Reshaping a minibinder against a ubiquitin-like protease domain

A phenylalanine stands out from one of the target's helices, offering a greasy ring between a polar loop on one side and a run of nonpolar side chains on the other. It belongs to a ubiquitin-like protease family profile domain-containing protein from Valvatida, and the sequence used here may be a single domain of that protein.

Target sequence: MDSEQVQYALLHDKYSRRYFEGVYPVNGLPQERVPWPSAFVITARSVPSFGMNHWVAVYITPYGEGEVFDSLGKPPKHPMLQEFLRNNTIRTVYNRLRIQGDYSEVCGHHVLFFLLQRCRGFHPEYIVRNFCPDRKLNDAFVECFARPLLIPPVNSPLL

Starting minibinder, 65 residues: MDFFEDLLLELLGKNGPKDVIDAFSEAIEELIKAAKSSKKTSSKDIKQLKKKLKSLKEFYYDFFQ

Computed backbone of the complex, before any changes:
Amino acid sequence: MDSEQVQYALLHDKYSRRYFEGVYPVNGLPQERVPWPSAFVITARSVPSFGMNHWVAVYITPYGEGEVFDSLGKPPKHPMLQEFLRNNTIRTVYNRLRIQGDYSEVCGHHVLFFLLQRCRGFHPEYIVRNFCPDRKLNDAFVECFARPLLIPPVNSPLL
Amino acid sequence: MDFFEDLLLELLGKNGPKDVIDAFSEAIEELIKAAKSSKKTSSKDIKQLKKKLKSLKEFYYDFFQ
Repeated sequence: MDSEQVQYALLHDKYSRRYFEGVYPVNGLPQERVPWPSAFVITARSVPSFGMNHWVAVYITPYGEGEVFDSLGKPPKHPMLQEFLRNNTIRTVYNRLRIQGDYSEVCGHHVLFFLLQRCRGFHPEYIVRNFCPDRKLNDAFVECFARPLLIPPVNSPLL
Repeated sequence: MDFFEDLLLELLGKNGPKDVIDAFSEAIEELIKAAKSSKKTSSKDIKQLKKKLKSLKEFYYDFFQ
């Protein structure tokens, strides 16, 4: 799953398109103040603090609370991500529960699932805890979930 | 028979194109294969997975409109 596919799905969906600001590399996050509410996909390829091929989601509530979702359950450590959150939120929370298995190419699927549910009003803790202890099964679920949303995978986002 | 075929037929009636159905069918086959090969996957976990897929039918309906 690539950033164009994730962007297509989030812009097509009538709930997430209301809040979705884009897919951003961590070193290219907006410098200007972002709206509340808003949603972001953040990529950190080849960034030592994130490791290779890693994606996270950020949802900022109407009240300025930043919600960081990481399928690996890691806190947001990258200095530029921390600065973005500091400038645009009153406080931040993140999930501590790891739900992704060992397959690194599935973090985009997890991020997509999270934002599609979150922008419908599901609480972030509910979304995360609704996964099971079997992380391989969690990975297979988000891959299955996303498959119908990516057809055709390459064509224009003109909706 | 079952649950995945019922879900697919339900999506076809509401959400539309053959390409969606073909992709979802492929994804379901991969999921079943993964579940059967996992040592951690119990029959309870498979039942929970089927419930999660079933609960997403409203989502797919909205998405493909």

Every structure and binding effect described here is inferred by computation, and none has been measured.

That phenylalanine is target F141, and in the starting model the binder's third helix covers it with L49, K52 and L56. Farther along the helix, binder F59, Y60, F63 and F64 gather around target F145, P148 and L149. The second helix adds F24, L31 and A35 to the interface. Each variant is built from the best design so far, the incumbent, and compared with it. All changes are in the binder.

The variant A23→N/L31→V/F64→W is predicted to diminish binding. In the incumbent, binder L31 rests against target A140 and C144, binder F64 lies on target P148 and L149, and A23 has no regular partner. Valine shortens one nonpolar side chain while tryptophan enlarges another, so either could spoil the fit. The variant cannot be placed reliably on the target, and the starting design stays.

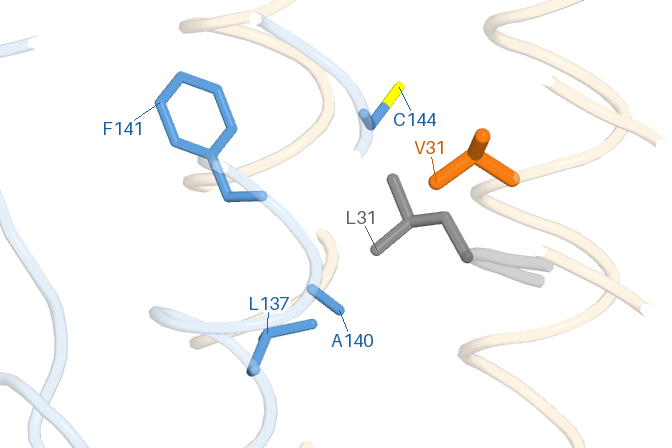
L31→V is laid onto the earlier pose near target L137, A140, F141 and C144, with the old side chain gray, the new one orange and the target's residues blue. The close-ups each come from a single predicted structure, whose polar contacts are dashed; the text counts only contacts that most of the models share.

With A27→G/F63→N, predicted affinity decreases sharply. Binder F63 nestles among target A9, H12, D13 and L149, and its backbone hydrogen-bonds to H12. Asparagine lacks that broad nonpolar face, while glycine at 27, though it removes no steady contact, may loosen the second helix. No dependable model of the complex is available to test either idea.

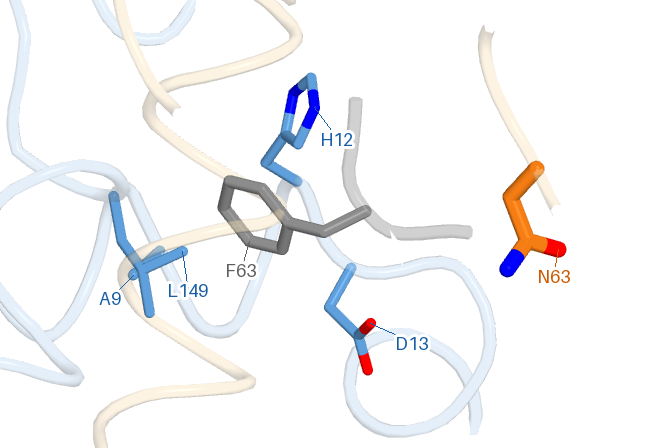
F63→N is overlaid on the earlier pose beside target A9, H12, D13 and L149.

For F24→L/K40→G/D45→E/F64→Q, the predicted effect is strongly negative. Binder F24 and F64 both touch target P148, with F64 also reaching L149, whereas binder K40 and D45 make no lasting contact. Aromatic rings stack well against proline, so losing both is a plausible cause, although the variant's binding mode is uncertain.

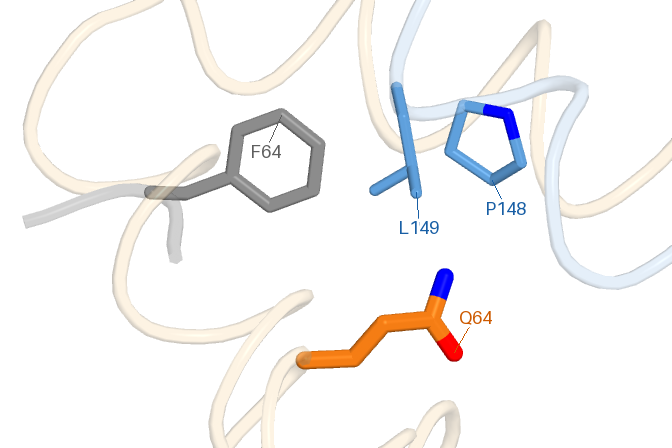
F64→Q is shown on the earlier pose with target P148 and L149.

The pair L9→K/Q48→H is predicted to boost binding. Binder Q48 only grazes target N130, but histidine forms a hydrogen bond to that residue's backbone. Position 9, in the first helix, stays clear of the target before and after. The new bond is the more direct explanation, though the changes are not tested separately. Both are carried into the new incumbent.

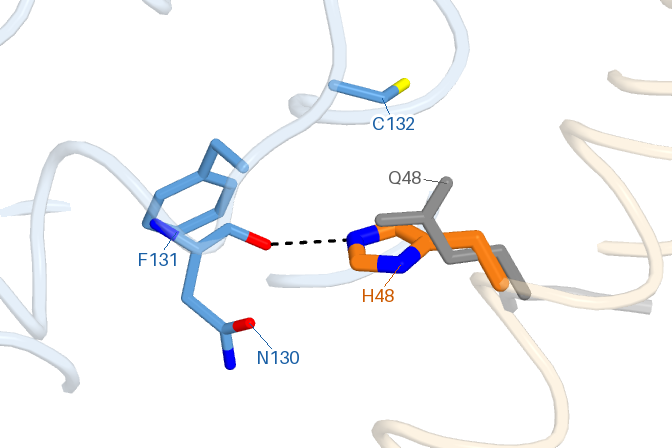
Q48→H appears beside target N130, F131 and C132.

Changing the second helix by F24→Y/I28→M/E30→G greatly decreases predicted affinity. In this incumbent, binder F24 contacts target C144 and P148, I28 brushes C144, and E30 forms a salt bridge with target R147. Glycine cannot keep that charge pair and tends to destabilize helices. The other changes may contribute too, since the variant has no trustworthy placement from which to judge them.

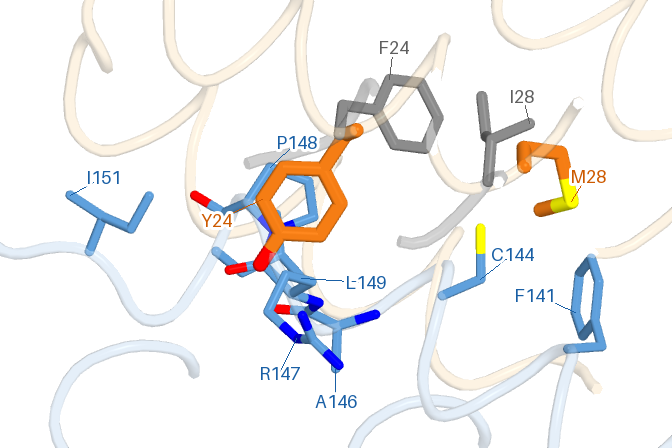
F24→Y/I28→M is laid onto the earlier pose near target F141, C144, R147 and P148.

E30→K/F63→L is predicted to diminish binding severely. Lysine puts a positive charge where glutamate paired with target R147, and leucine replaces the flat ring lying between target H12 and L149. Repulsion and poorer packing are reasonable suspects, but the new contacts cannot be modelled with confidence.

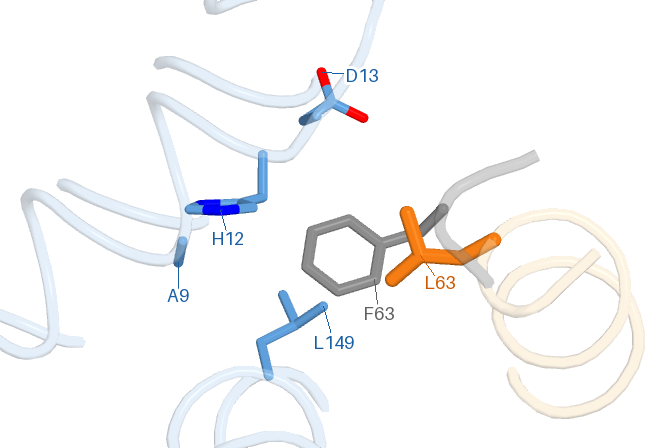
F63→L is shown among target A9, H12, D13 and L149.

The predicted effect of A23→G/S43→K/K52→F/F63→Y is negative and large. Binder K52 hydrogen-bonds to the backbone of target N130; phenylalanine gives up that bond while spreading over target F113, N130, F131 and F141. Binder Y63 keeps much of the old ring's packing and bonds to the backbone of target A9, but the bond to H12 disappears. G23 loses alanine's contact with target I151, and position 43 remains uninvolved. Binder H48 also loses its bond to N130. Broader packing at one position may thus come at the cost of polar contacts nearby.

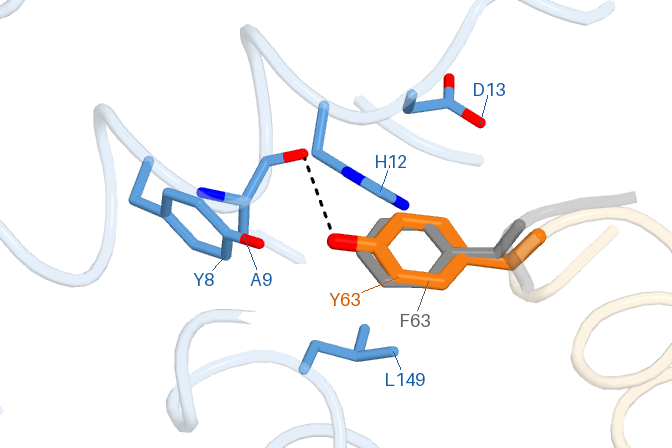
F63→Y is drawn with target Y8, A9, H12, D13 and L149.

Under A27→T/F63→V, predicted affinity decreases steeply. Binder A27 sits against target C144 and R147 in the incumbent, where threonine may crowd it, and valine is probably too short to replace the ring at 63. Both new side chains also branch close to the backbone, which helices tolerate poorly. The variant yields no convincing bound arrangement.

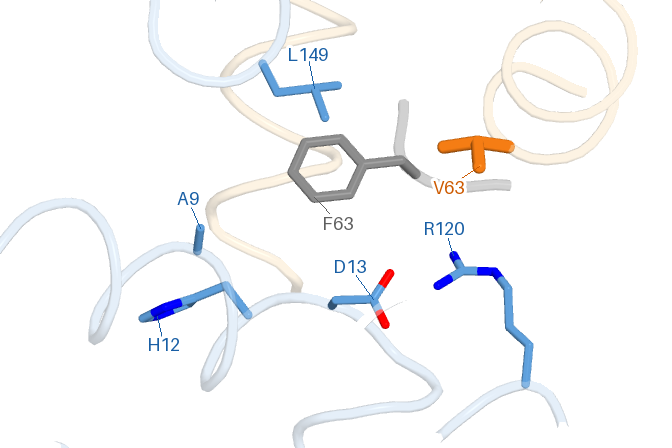
F63→V is seen near target A9, H12, D13, R120 and L149.

Predicted affinity increases with L8→F/N15→D/K44→F/K52→L. Binder L52 gives up lysine's hydrogen bond but keeps contact with target N130 and F141 and adds F131, suggesting that a medium-sized nonpolar side chain suits this aromatic patch. Binder F44 skims target P133, while positions 8 and 15 stay off the interface. Elsewhere, binder D45 gains a hydrogen bond to the backbone of target D134, and E30 settles on target C144. Binder F24 lets go of target P148, and A27 of C144 and R147. This variant becomes the incumbent with all four changes.

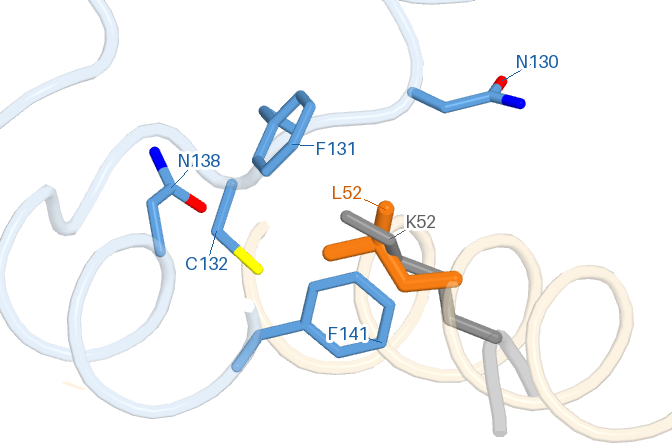
K52→L is shown with target N130, F131, C132, N138 and F141.

E30→R/H48→S/L49→F/L52→F has a strongly negative predicted effect. Binder H48 now bonds to the backbone of target R129 and lies along N130 through P133; serine loses that packing, making a backbone hydrogen bond to target Y126 instead. Binder L49 touches target C132, whereas F49 hardly reaches N130. Binder F52 leaves target F131 and F141 for F113 and Y126, and R30 adds target F141 to its contact with C144. The whole binder shifts, losing the bonds from its S38 and D45 to target D134. The larger rings and missing histidine may together pry it off the target loop.

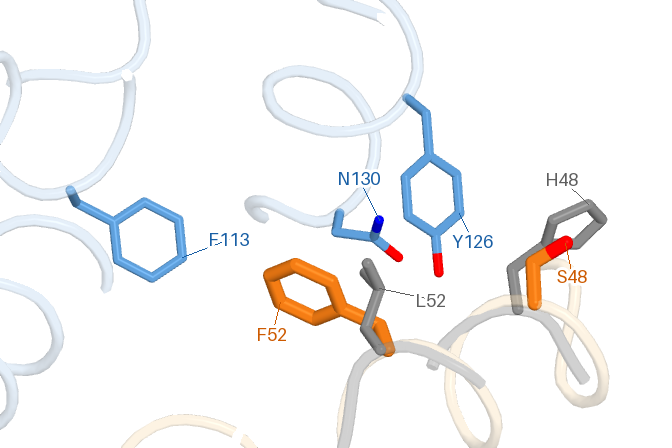
L52→F/H48→S is shown near target F113, Y126 and N130, with the old binder laid onto the new pose.

The combination F4→Y/K51→R/S55→I is predicted to boost binding. Binder S55 makes only glancing contact with target Q117 and N130, while isoleucine fits against target F113 and N130. Arginine at 51 leans on N130 as lysine did, and position 4 has no steady partner in either form. Covering the F113 ring with a nonpolar side chain seems the likeliest gain, though it is not isolated. All three changes pass into the incumbent.

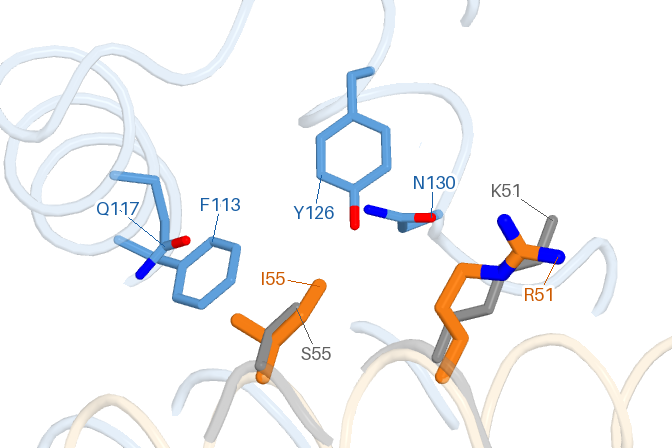
S55→I/K51→R appears beside target F113, Q117, Y126 and N130.

With L12→A/K14→I, predicted affinity decreases. Both positions lie in a binder loop and make no steady target contact before or after. Elsewhere, binder F24 and A27 recover their earlier contacts, while E30 leaves target C144, D45 leaves target C132, and Y60 loses its bond to the C144 backbone. The loop may influence how the helices sit, but that link is speculative.

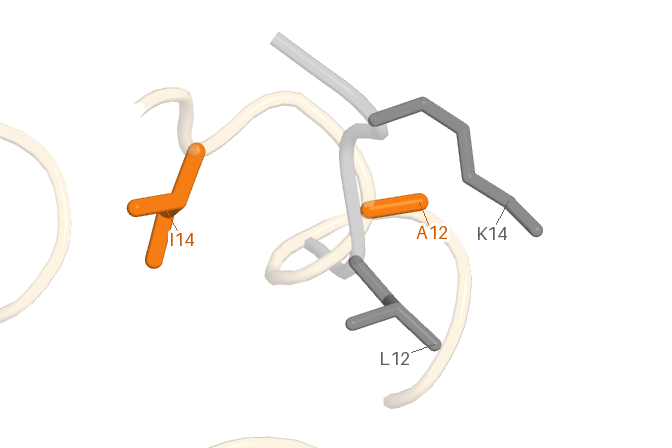
L12→A/K14→I is shown with the old binder laid onto the new pose and no target residue near enough to draw.

For L12→A/K14→I/K47→R, the predicted effect is also negative. Binder position 47, in the third helix, stays out of contact, as do the loop positions. Adding arginine does not rescue the pair, and the contacts offer no explanation for the loss.

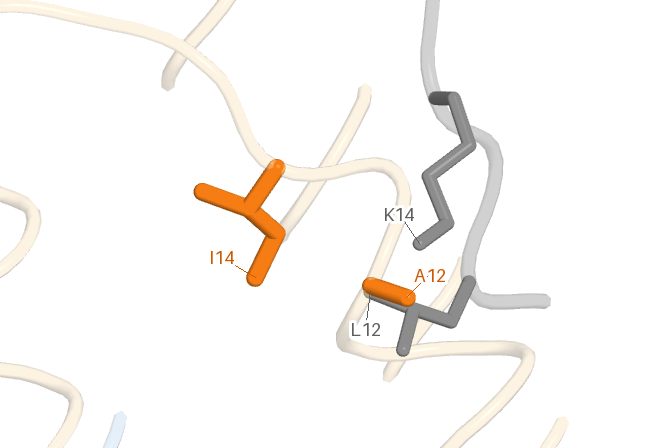
L12→A/K14→I is drawn with no target residue close by.

K14→I/F63→Y is predicted to diminish binding. In the current incumbent, binder F63 touches only target L149, and tyrosine extends this to target D13. Binder position 14 remains away from the target, while L31 gains target C144 and D45 loses target C132. An added contact need not be a benefit, perhaps because a hydroxyl is costly to bury, though the loop change could equally be responsible.

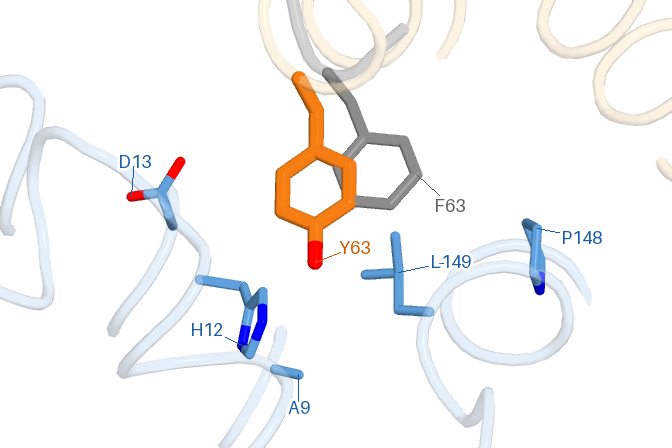
F63→Y is shown beside target A9, H12, D13, P148 and L149.

Predicted affinity decreases with L12→A/E29→S/F63→Y as well. Binder Y63 again touches target D13 and L149, and positions 12 and 29 have no steady partners. Binder E30 regains its salt bridge with target R147 and L31 reaches C144, yet D45 again slips from target C132. These mixed shifts do not single out a cause.

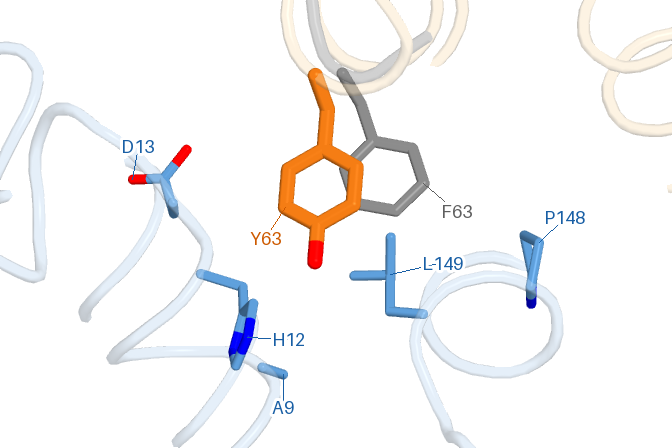
Target A9, H12, D13, P148 and L149 surround the change F63→Y.

S38→N/D45→I/F63→S is predicted to diminish binding greatly. Binder S38 hydrogen-bonds to target D134, and asparagine loses that contact. Binder D45 fits against target C132, D134 and L137 and bonds to the D134 backbone, despite the neighbouring negative charges. Isoleucine removes the charge conflict but cannot make that side-chain bond, and only brushes those residues. Binder S63 trades packing on target L149 for a hydrogen bond to R120. The binder shifts, bringing its first helix onto the target as E30 and L31 lose their packing, plausibly because both ends of the interface are loosened at once.

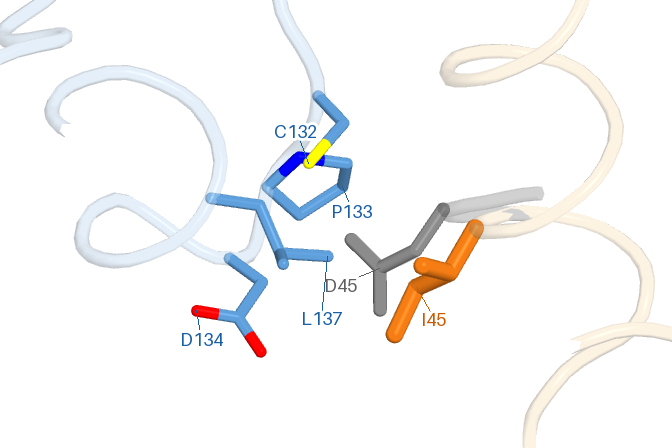
D45→I is shown against target C132, P133, D134 and L137.

The best design therefore carries F4→Y/L8→F/L9→K/N15→D/K44→F/Q48→H/K51→R/K52→L/S55→I. Its predicted binding is far better than that of the start, and its interface is modelled with confidence.

Final sequence: MDFYEDLFKELLGKDGPKDVIDAFSEAIEELIKAAKSSKKTSSFDIKHLKRLLKILKEFYYDFFQ

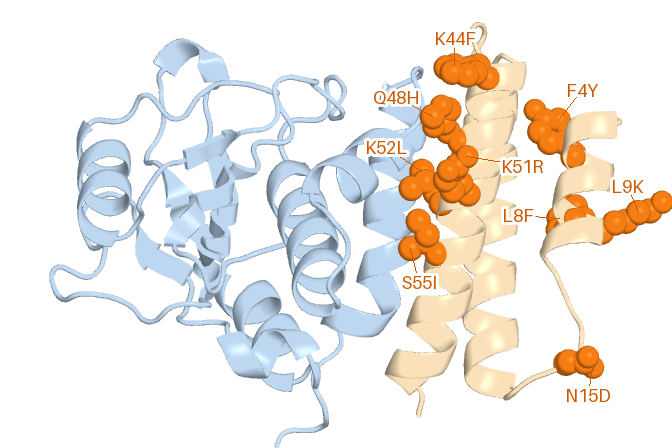
The whole final complex shows the target in pale blue and the binder in pale orange, with side chains that differ from the start as orange spheres.

The predictions favor a binder whose third helix lays a nonpolar stripe across this target: L52 on target F131 and F141, I55 on F113, L56 on F141 and F145, and F59 among L116, R120, F145 and L149. Binder Y60 covers target P148 and bonds to the backbone of C144 and F145, F63 meets target L149, and D62 pairs with target K14 and R120. From the second helix, L31 supports this stripe at target A140 and F141, and E30 at C144. Around the target loop, the predictions favor hydrogen-bonding side chains, with binder H48 reaching the backbone of target R129, and S38 and D45 holding target D134.

They disfavor variants that replace binder F63, even with tyrosine, put phenylalanine at 52, introduce glycine into the second helix, or alter binder L12 and K14. Each of these changes comes bundled with others, so they are patterns to be wary of, and their individual costs remain unknown.